# Tuning a nanobody against a Fusobacterium DUF1904 protein

The target, a DUF1904 domain-containing protein from Fusobacterium: MPHLKVRGLEKKVLIEKSKEIIDGLTEIIQCDRTWFTIEHIDTEYIFDGKIQEGYSFIELYWFERGEEIKKRVAAFLTEKMKEMNGNKDACIIFFPLLGENYCDNGVFF

The starting nanobody, numbered sequentially rather than by an antibody scheme: DVQLQASGGGSVQAGGSLRLSCVASQNIFDTTPAGWYRQVPGSQRERVALIFQGYLEYAGSVEGRFTISRDNAKNSIYLQMNNLKPEDSAVYYCRANYGEAYWGQGTQVTVSS

This is the structural model for those sequences.
């Protein structure tokens, strides 16, 4: 169930890196790779009246594995984002899921 | 079709322990959401524990006292119930989400004061 929403990265670069990202995450999280999704979201950032370049962002929706695993995921994804964006700013935002709020094909967890 | 069989219920005094077992007819627990539910007559089934690949979740009323676990070699999940209270008396059911919901037969747990 790790769902990654990715902003501020080029689509082609994300596609090329995607296998490596999932490989690393499955080792850290111990989750079957078939449960992962990656969404590339086209985003324009606006600052002070004009379009500008922005941060690389990953919003990660996941069932938590504790603080140590979260720190390892953060470190791993930060490394990959900086490889993709030319060592520019990167941000990861974690969104914990609960089984009662997750409905998969009409069946709650 | 998947079949689930729950066992391990019984009678125990308050403060005691029981261990419930649920065995599946095929290997499903390593990749699917599974859990334990309980029901008191006249009420809806309430989920007490959920297990999914490294994730564990408990109802607040049982947290710290109940532990769900899995043994993939035996196609089984378990519920270790410690420090049992009379309020824990119910019929307990195991459930797995394998394309759809599958339920085990209930096993009665009775906790006396």
């Amino acid at each position: 169930m790790p769902h990654l929403k990715v902003r501020g990265l080029e689509k082609k670069v994300l596609i090329e890196k995607s296998k490596e990202i999932i490989d690393g995450l499955t080792e850290i999280i111990q989750c079957d790779r078939t449960w992962f999704t990656i969404e590339h979201i086209d985003t324009e950032y606006i600052f002070d009246g004009k379009i500008q370049e922005g941060y690389s962002f990953i919003e990660l929706y996941w069932f938590e594995r504790g603080e140590e695993i979260k720190k390892r995921v953060a470190a791993f994804l930060t490394e990959k984002m900086k490889e993709m964006n030319g060592n520019k700013d990167a941000c990861i935002i974690f969104f914990p899921l609960l089984g009662e709020n997750y409905c998969d094909n009409g069946v709650f967890f | 079709d998947v079949q689930l069989q729950a066992s391990g219920g019984g009678s125990v005094q308050a403060g005691g322990s029981l261990r419930l077992s649920c065995v599946a007819s095929q290997n499903i627990f390593d990749t699917t959401p599974a859990g334990w539910y309980r029901q008191v007559p006249g009420s809806q089934r309430e989920r007490v524990a959920l297990i999914f690949q490294g994730y564990l979740e408990y109802a607040g009323s049982v947290e710290g006292r109940f532990t769900i676990s899995r043994d993939n070699a035996k196609n089984s999940i378990y519920l270790q119930m410690n420090n049992l209270k009379p309020e824990d008396s119910a019929v307990y059911y195991c459930r797995a989400n394998y394309g759809e919901a599958y339920w085990g037969q209930g096993t009665q747990v009775t906790v006396s004061s």

Every structure and outcome here comes from a computer prediction, with nothing measured in a lab.

## P33Y/G54D

Q: What does P33Y/G54D do to the starting nanobody?

A: It ranks worse. In the parent sequence, P33 in CDR1 rests against target F109, while G54 in CDR2 grazes target R65. Aspartate might seem a natural partner for that arginine, but the model cannot place this design reliably, so its new contacts are unknown.

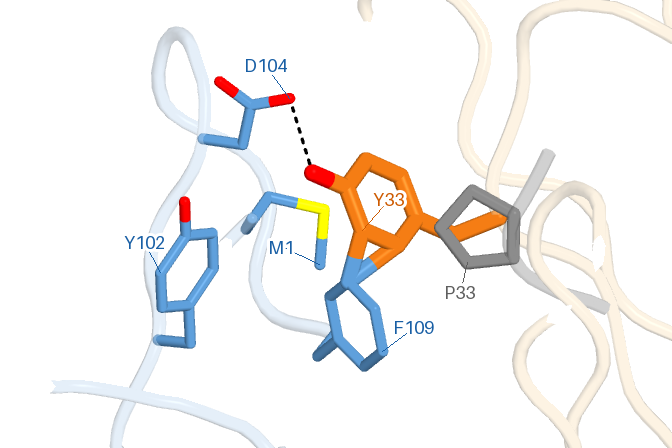
P33Y near target D104 and F109, with the old side chain gray, the new one orange and target residues blue. These views use one predicted model apiece and draw its polar contacts as dashes; the discussion ignores those that don't recur across predictions.

## L50F/Y55A/R95K

Q: How does L50F/Y55A/R95K compare?

A: Predicted binding is weaker, and the pose is uncertain. The parent's CDR2 sets L50 against target F109 and Y55 against target F63, while R95 in CDR3 skims target V107, F108 and F109. Alanine removes the ring beside F63, a plausible cost, though three substitutions share this result.

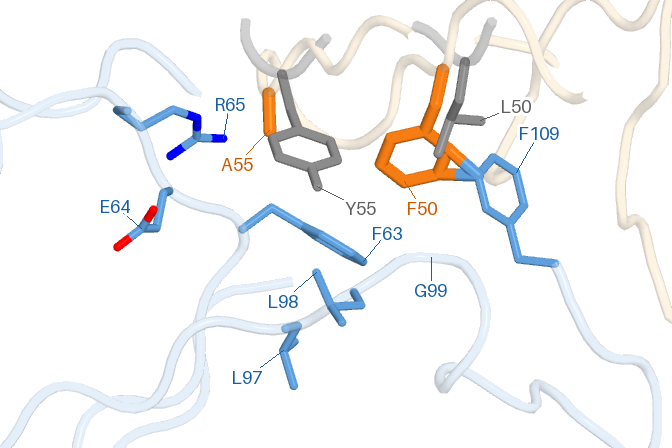
Y55A and L50F with target F63, L98 and F109.

## L50T/R95Y

Q: What happens with L50T/R95Y?

A: The design is less likely to bind, by the model, which finds no dependable placement. Threonine is shorter and more polar than leucine, so it may cover target F109 poorly. Tyrosine also removes the positive charge at binder position 95.

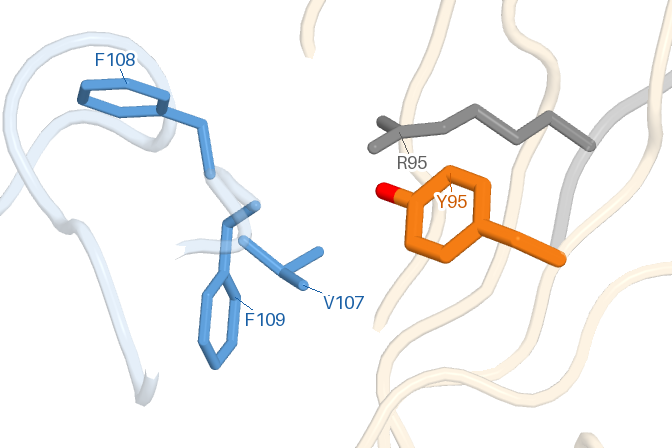
R95Y beside target V107, F108 and F109.

## F52K/G54M/Y55W

Q: Where does F52K/G54M/Y55W land?

A: It ranks far worse. F52 in CDR2 normally nestles among target M1, W35 and F109. A charged lysine probably suits these nonpolar neighbors badly, but without a trustworthy structure its effect cannot be separated from the larger side chains at 54 and 55.

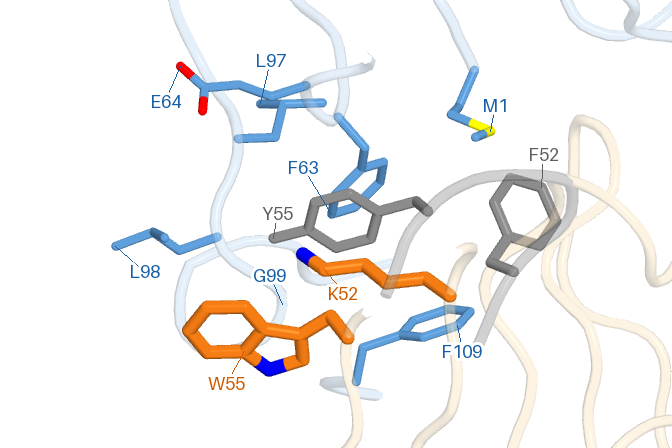
F52K and Y55W with target M1, F63 and F109.

## T31D/F52P

Q: What comes of T31D/F52P?

A: The model predicts much weaker binding and leaves the pose unresolved. T31 in CDR1 lightly brushes target D32 and W35, so aspartate could bring two negative charges together. Proline removes the F52 ring and may distort the CDR2 backbone.

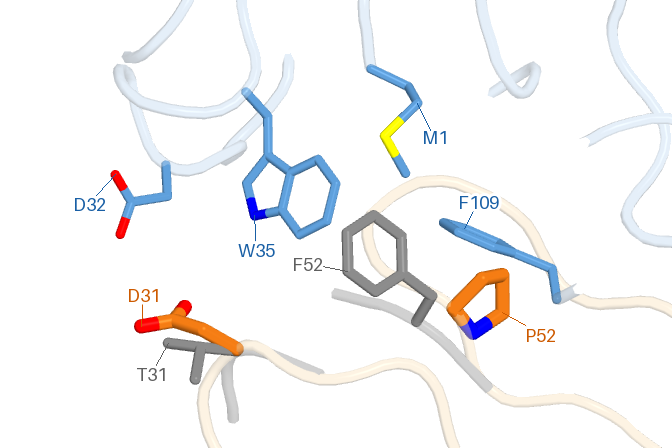
F52P and T31D overlaid on the parent's pose, near target D32, W35 and F109.

## G54A/Y55R/N97G

Q: How does G54A/Y55R/N97G fare?

A: It ranks far below the parent, with no reliable pose. N97 in CDR3 touches target V107 and hydrogen-bonds to the backbone of target F108, and glycine has no side chain to offer either. The design also trades the ring beside target F63 for a charge and restricts the backbone at 54.

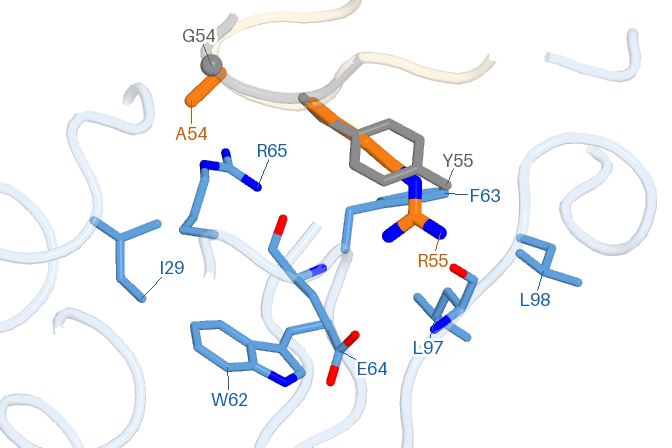
Y55R and G54A overlaid on the parent's pose, near target F63, E64 and R65.

## P33A/G54L/N97Q

Q: What is the effect of P33A/G54L/N97Q?

A: Binding is predicted to weaken. Glutamine keeps the amide of N97, but its extra length could misalign the hydrogen bond to target F108. Alanine offers target F109 less surface than proline, and leucine adds bulk at 54. The pose is too uncertain to test these ideas.

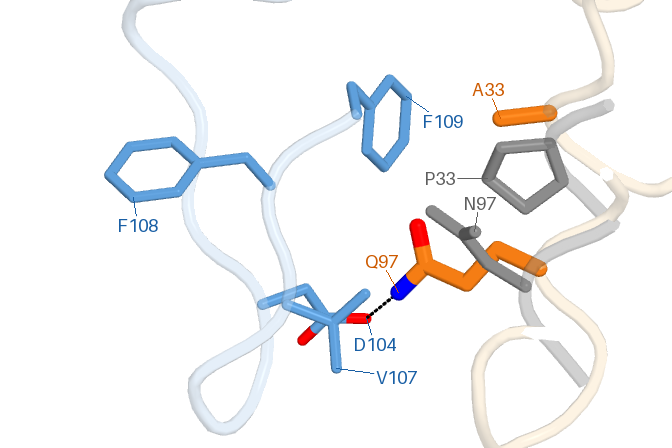
N97Q and P33A with target D104, V107, F108 and F109.

## F52L/E57I

Q: What does the model make of F52L/E57I?

A: It ranks the design worse and cannot dock it with confidence. E57 in CDR2 hydrogen-bonds to the backbone of target G99, which an isoleucine side chain cannot do. Leucine keeps position 52 hydrophobic but lacks a flat face for target W35 and F109.

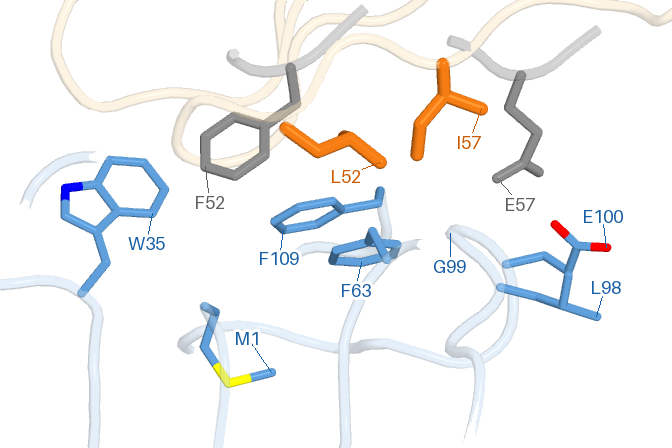
F52L and E57I with target W35, G99 and F109.

## L50I/Y55A

Q: How does L50I/Y55A turn out?

A: This pair is predicted to bind more weakly, in no well-defined orientation. Isoleucine only reshapes the side chain beside target F109, whereas alanine strips away the ring against target F63. The second looks like the greater loss, though neither is tested alone.

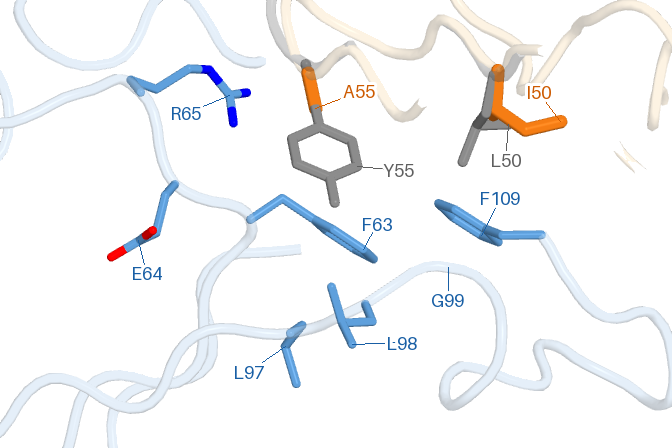
Y55A and L50I overlaid on the parent's pose, near target F63 and F109.

## T31I/G54V/Y55R

Q: What about T31I/G54V/Y55R?

A: It is much less likely to bind, by the model, and its placement is unclear. Branched side chains at 31 and 54 may crowd spots that only just reach the target. Arginine at 55 could also sit uncomfortably near target R65.

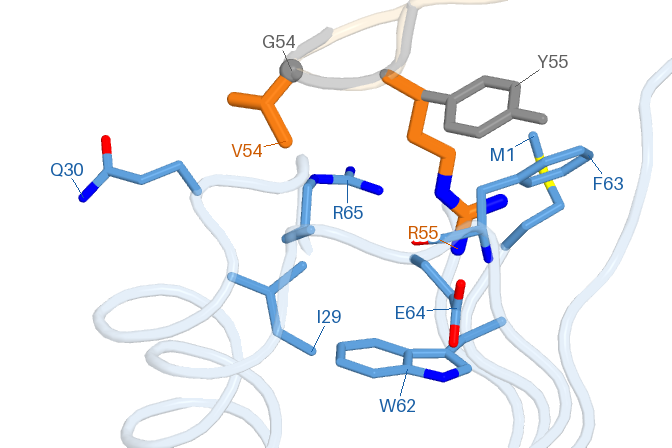
Y55R and G54V overlaid on the parent's pose, near target F63 and R65.

## T31L/Y55W

Q: Where does T31L/Y55W rank?

A: It ranks worse than the parent. Leucine removes a small polar side chain near target D32 and W35, while tryptophan keeps an aromatic ring available for target F63. With no credible pose, contacts cannot explain the drop.

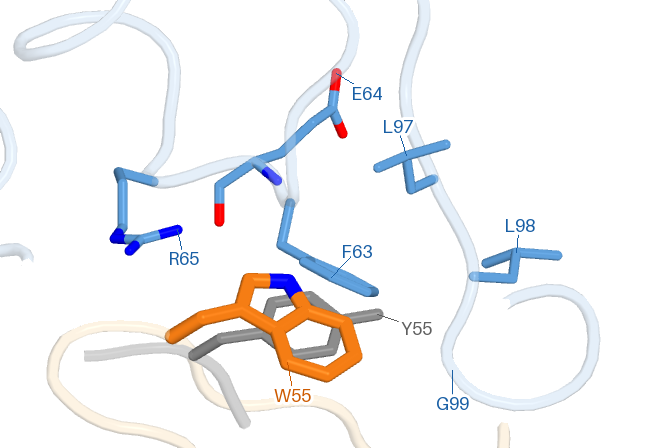
Y55W with target F63, E64 and L98.

## P33R/Y55R

Q: What follows from P33R/Y55R?

A: Predicted binding is far weaker, and the complex is poorly defined. Two rings that lie against target F109 and F63 become long, charged side chains. These phenylalanines likely prefer nonpolar partners.

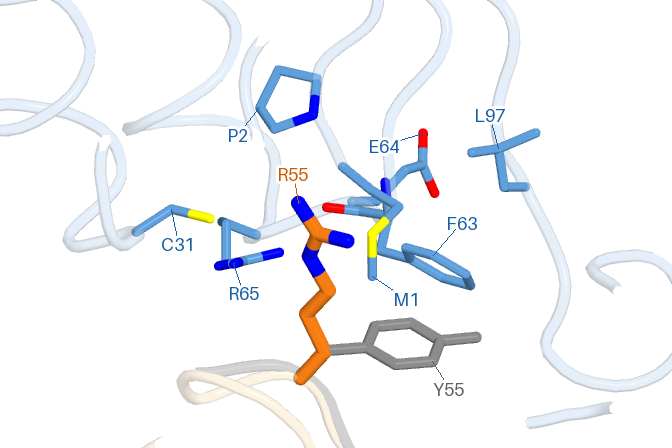
Y55R overlaid on the parent's pose, near target F63, E64 and R65.

## Y55V/R95M

Q: How does the nanobody respond to Y55V/R95M?

A: It ranks much worse, without a settled pose. Valine is hydrophobic but may be too short to reach target F63. Methionine lacks the hydrogen-bond donors that R95 holds near the target's C-terminal residues.

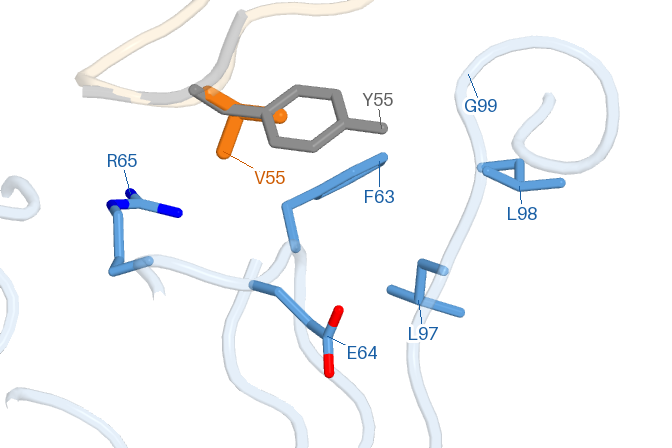
Y55V overlaid on the parent's pose, near target F63 and L98.

## Y55P/R95K

Q: What does Y55P/R95K bring?

A: The model expects much weaker binding and offers no firm placement. Proline takes away the aromatic partner of target F63 and may bend CDR2. Lysine preserves the charge at 95, though not arginine's flat, hydrogen-bonding tip.

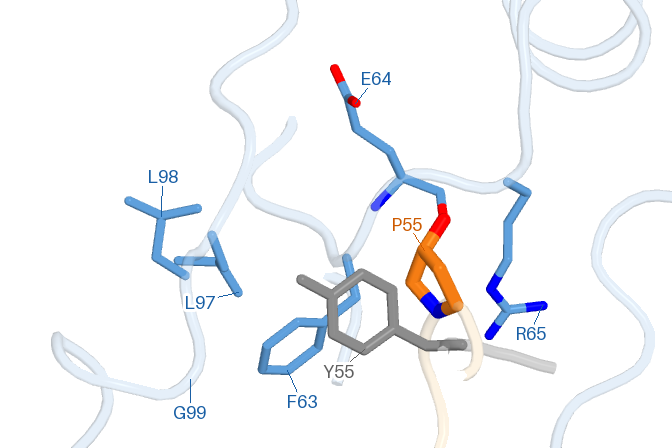
Y55P beside target F63, E64 and L98.

## Q53S/E57L

Q: How does Q53S/E57L measure up?

A: It ranks worse, and its pose is doubtful. Q53 in CDR2 lies along target C31 and D32, which serine may be too short to reach. Leucine, like isoleucine earlier, has no polar group for the backbone of target G99.

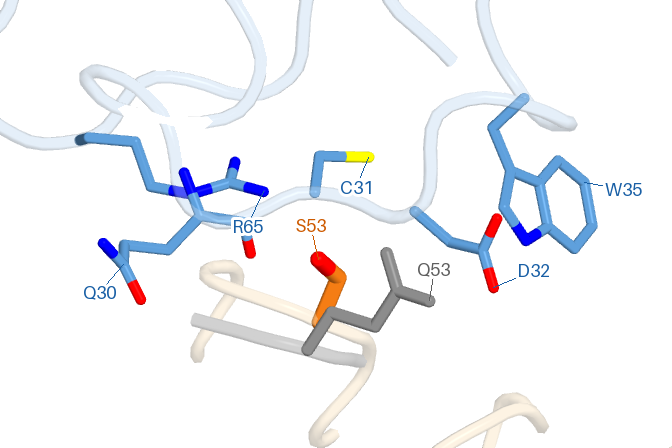
Q53S overlaid on the parent's pose, near target C31, D32 and R65.

## L50G/F52A/Y55F

Q: What results from L50G/F52A/Y55F?

A: The design is far less likely to bind, by the model, and cannot be positioned reliably. Shrinking L50 and F52 removes much of the cover for target F109. That probably matters more than losing the Y55 hydroxyl. The starting sequence remains the parent.

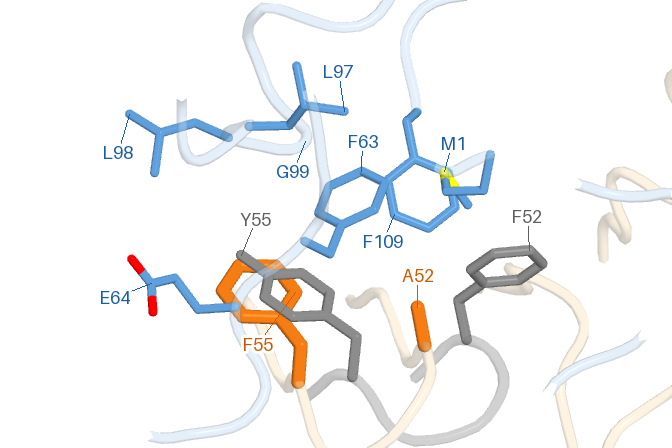
Y55F and F52A with target M1, F63 and F109.

## Q53E/N97Y

Q: What is the outcome of Q53E/N97Y?

A: It ranks better and becomes the parent sequence. E53 keeps the contact with target C31, hydrogen-bonds to the backbone of target D32 and forms a salt bridge with target R65. Glutamate has glutamine's reach, plus a charge that complements the arginine.

Y97 gives up asparagine's bond to target F108, but its ring spreads across target W35, D104, V107 and F109, with hydrogen bonds to both the backbone and side chain of D104. Elsewhere, the binder's T31 backbone bonds to target W35 and F52 reaches target F63, although E57 now sits near the like-charged target E100. Either substitution, or both, could account for the gain.

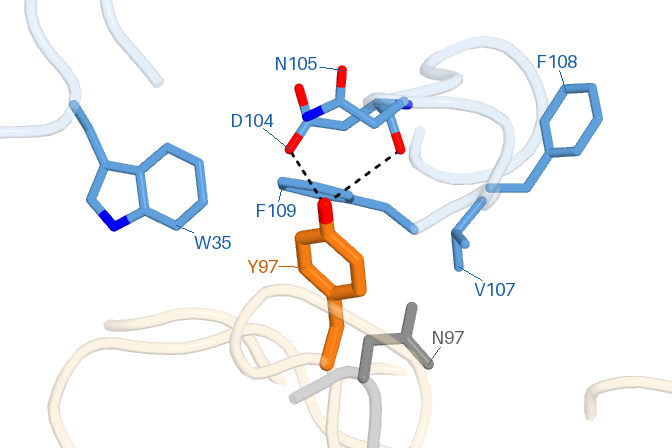
N97Y among target W35, D104, V107 and F109.

## G54N/E57D/R95P

Q: How does G54N/E57D/R95P compare with this parent?

A: It is predicted to bind far more weakly, with no convincing pose. In the parent, E57 touches target L98 and bonds to the backbone of target G99, while R95 bonds to the backbone of target F108. Aspartate may fall short of G99, proline cannot donate a hydrogen bond, and asparagine may limit the flexibility at 54.

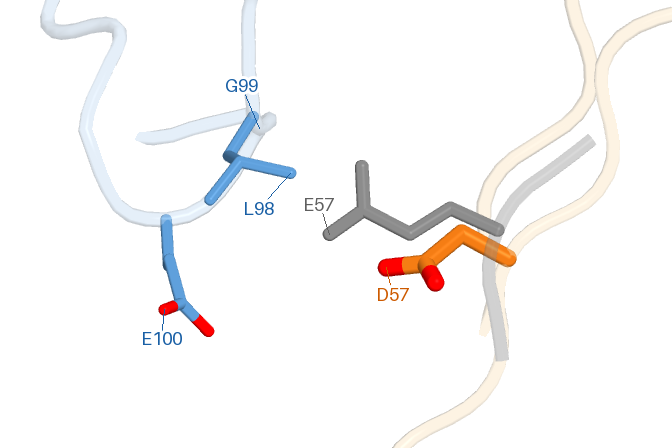
E57D beside target L98, G99 and E100.

## Y55W/Y98D/A101V

Q: What does Y55W/Y98D/A101V do?

A: The model predicts tighter binding, and all three substitutions are kept. Where Y55 meets only target F63, the broader W55 also reaches target E64 and L98. In CDR3, V101 sits firmly against target V107, which alanine only grazes. E57 gains a hydrogen bond to the backbone of target E100.

Neither tyrosine nor aspartate at binder position 98 holds a steady contact, so contacts cannot explain its role. Y55W also appears in two designs that rank worse, so its value may depend on the accompanying substitutions.

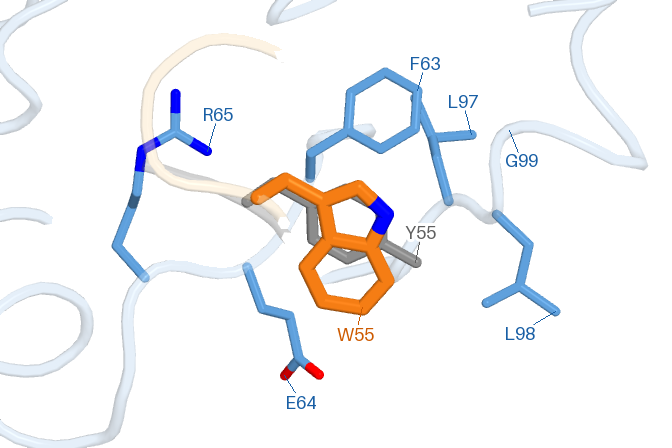
Y55W with target F63, E64 and L98.

## What this target wants from a binder

The best design carries Q53E/Y55W/N97Y/Y98D/A101V. It ranks far better than the start, and its interface is predicted with moderate confidence.

Final sequence: DVQLQASGGGSVQAGGSLRLSCVASQNIFDTTPAGWYRQVPGSQRERVALIFEGWLEYAGSVEGRFTISRDNAKNSIYLQMNNLKPEDSAVYYCRAYDGEVYWGQGTQVTVSS

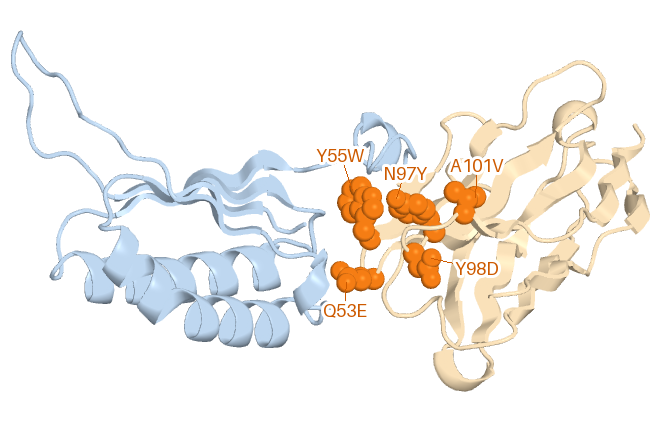
The final complex, with the target pale blue, the binder pale orange and side chains that differ from the start as orange spheres.

The predictions favor a nonpolar cradle for the target's terminal F109, built from binder P33, L50, F52 and Y97. They also favor a large aromatic at 55 against target F63 and L98, and a modest hydrophobic side chain at 101 against target V107.

Around that core, the favored binder residues are polar. E53 pairs with target R65, E57 reaches the backbone of target G99 and E100, and the Y97 side chain meets target D104. Framework R47 and CDR3 R95 bond to the backbone of target F109 and F108, respectively, while T31 uses its own backbone to bond to target W35.

The predictions disfavor losing the rings at 52 or 55, placing positive charges against the target's aromatic residues, and replacing T31, P33, L50, G54, E57 or R95. Because every design combines substitutions, these preferences are inferences rather than isolated effects.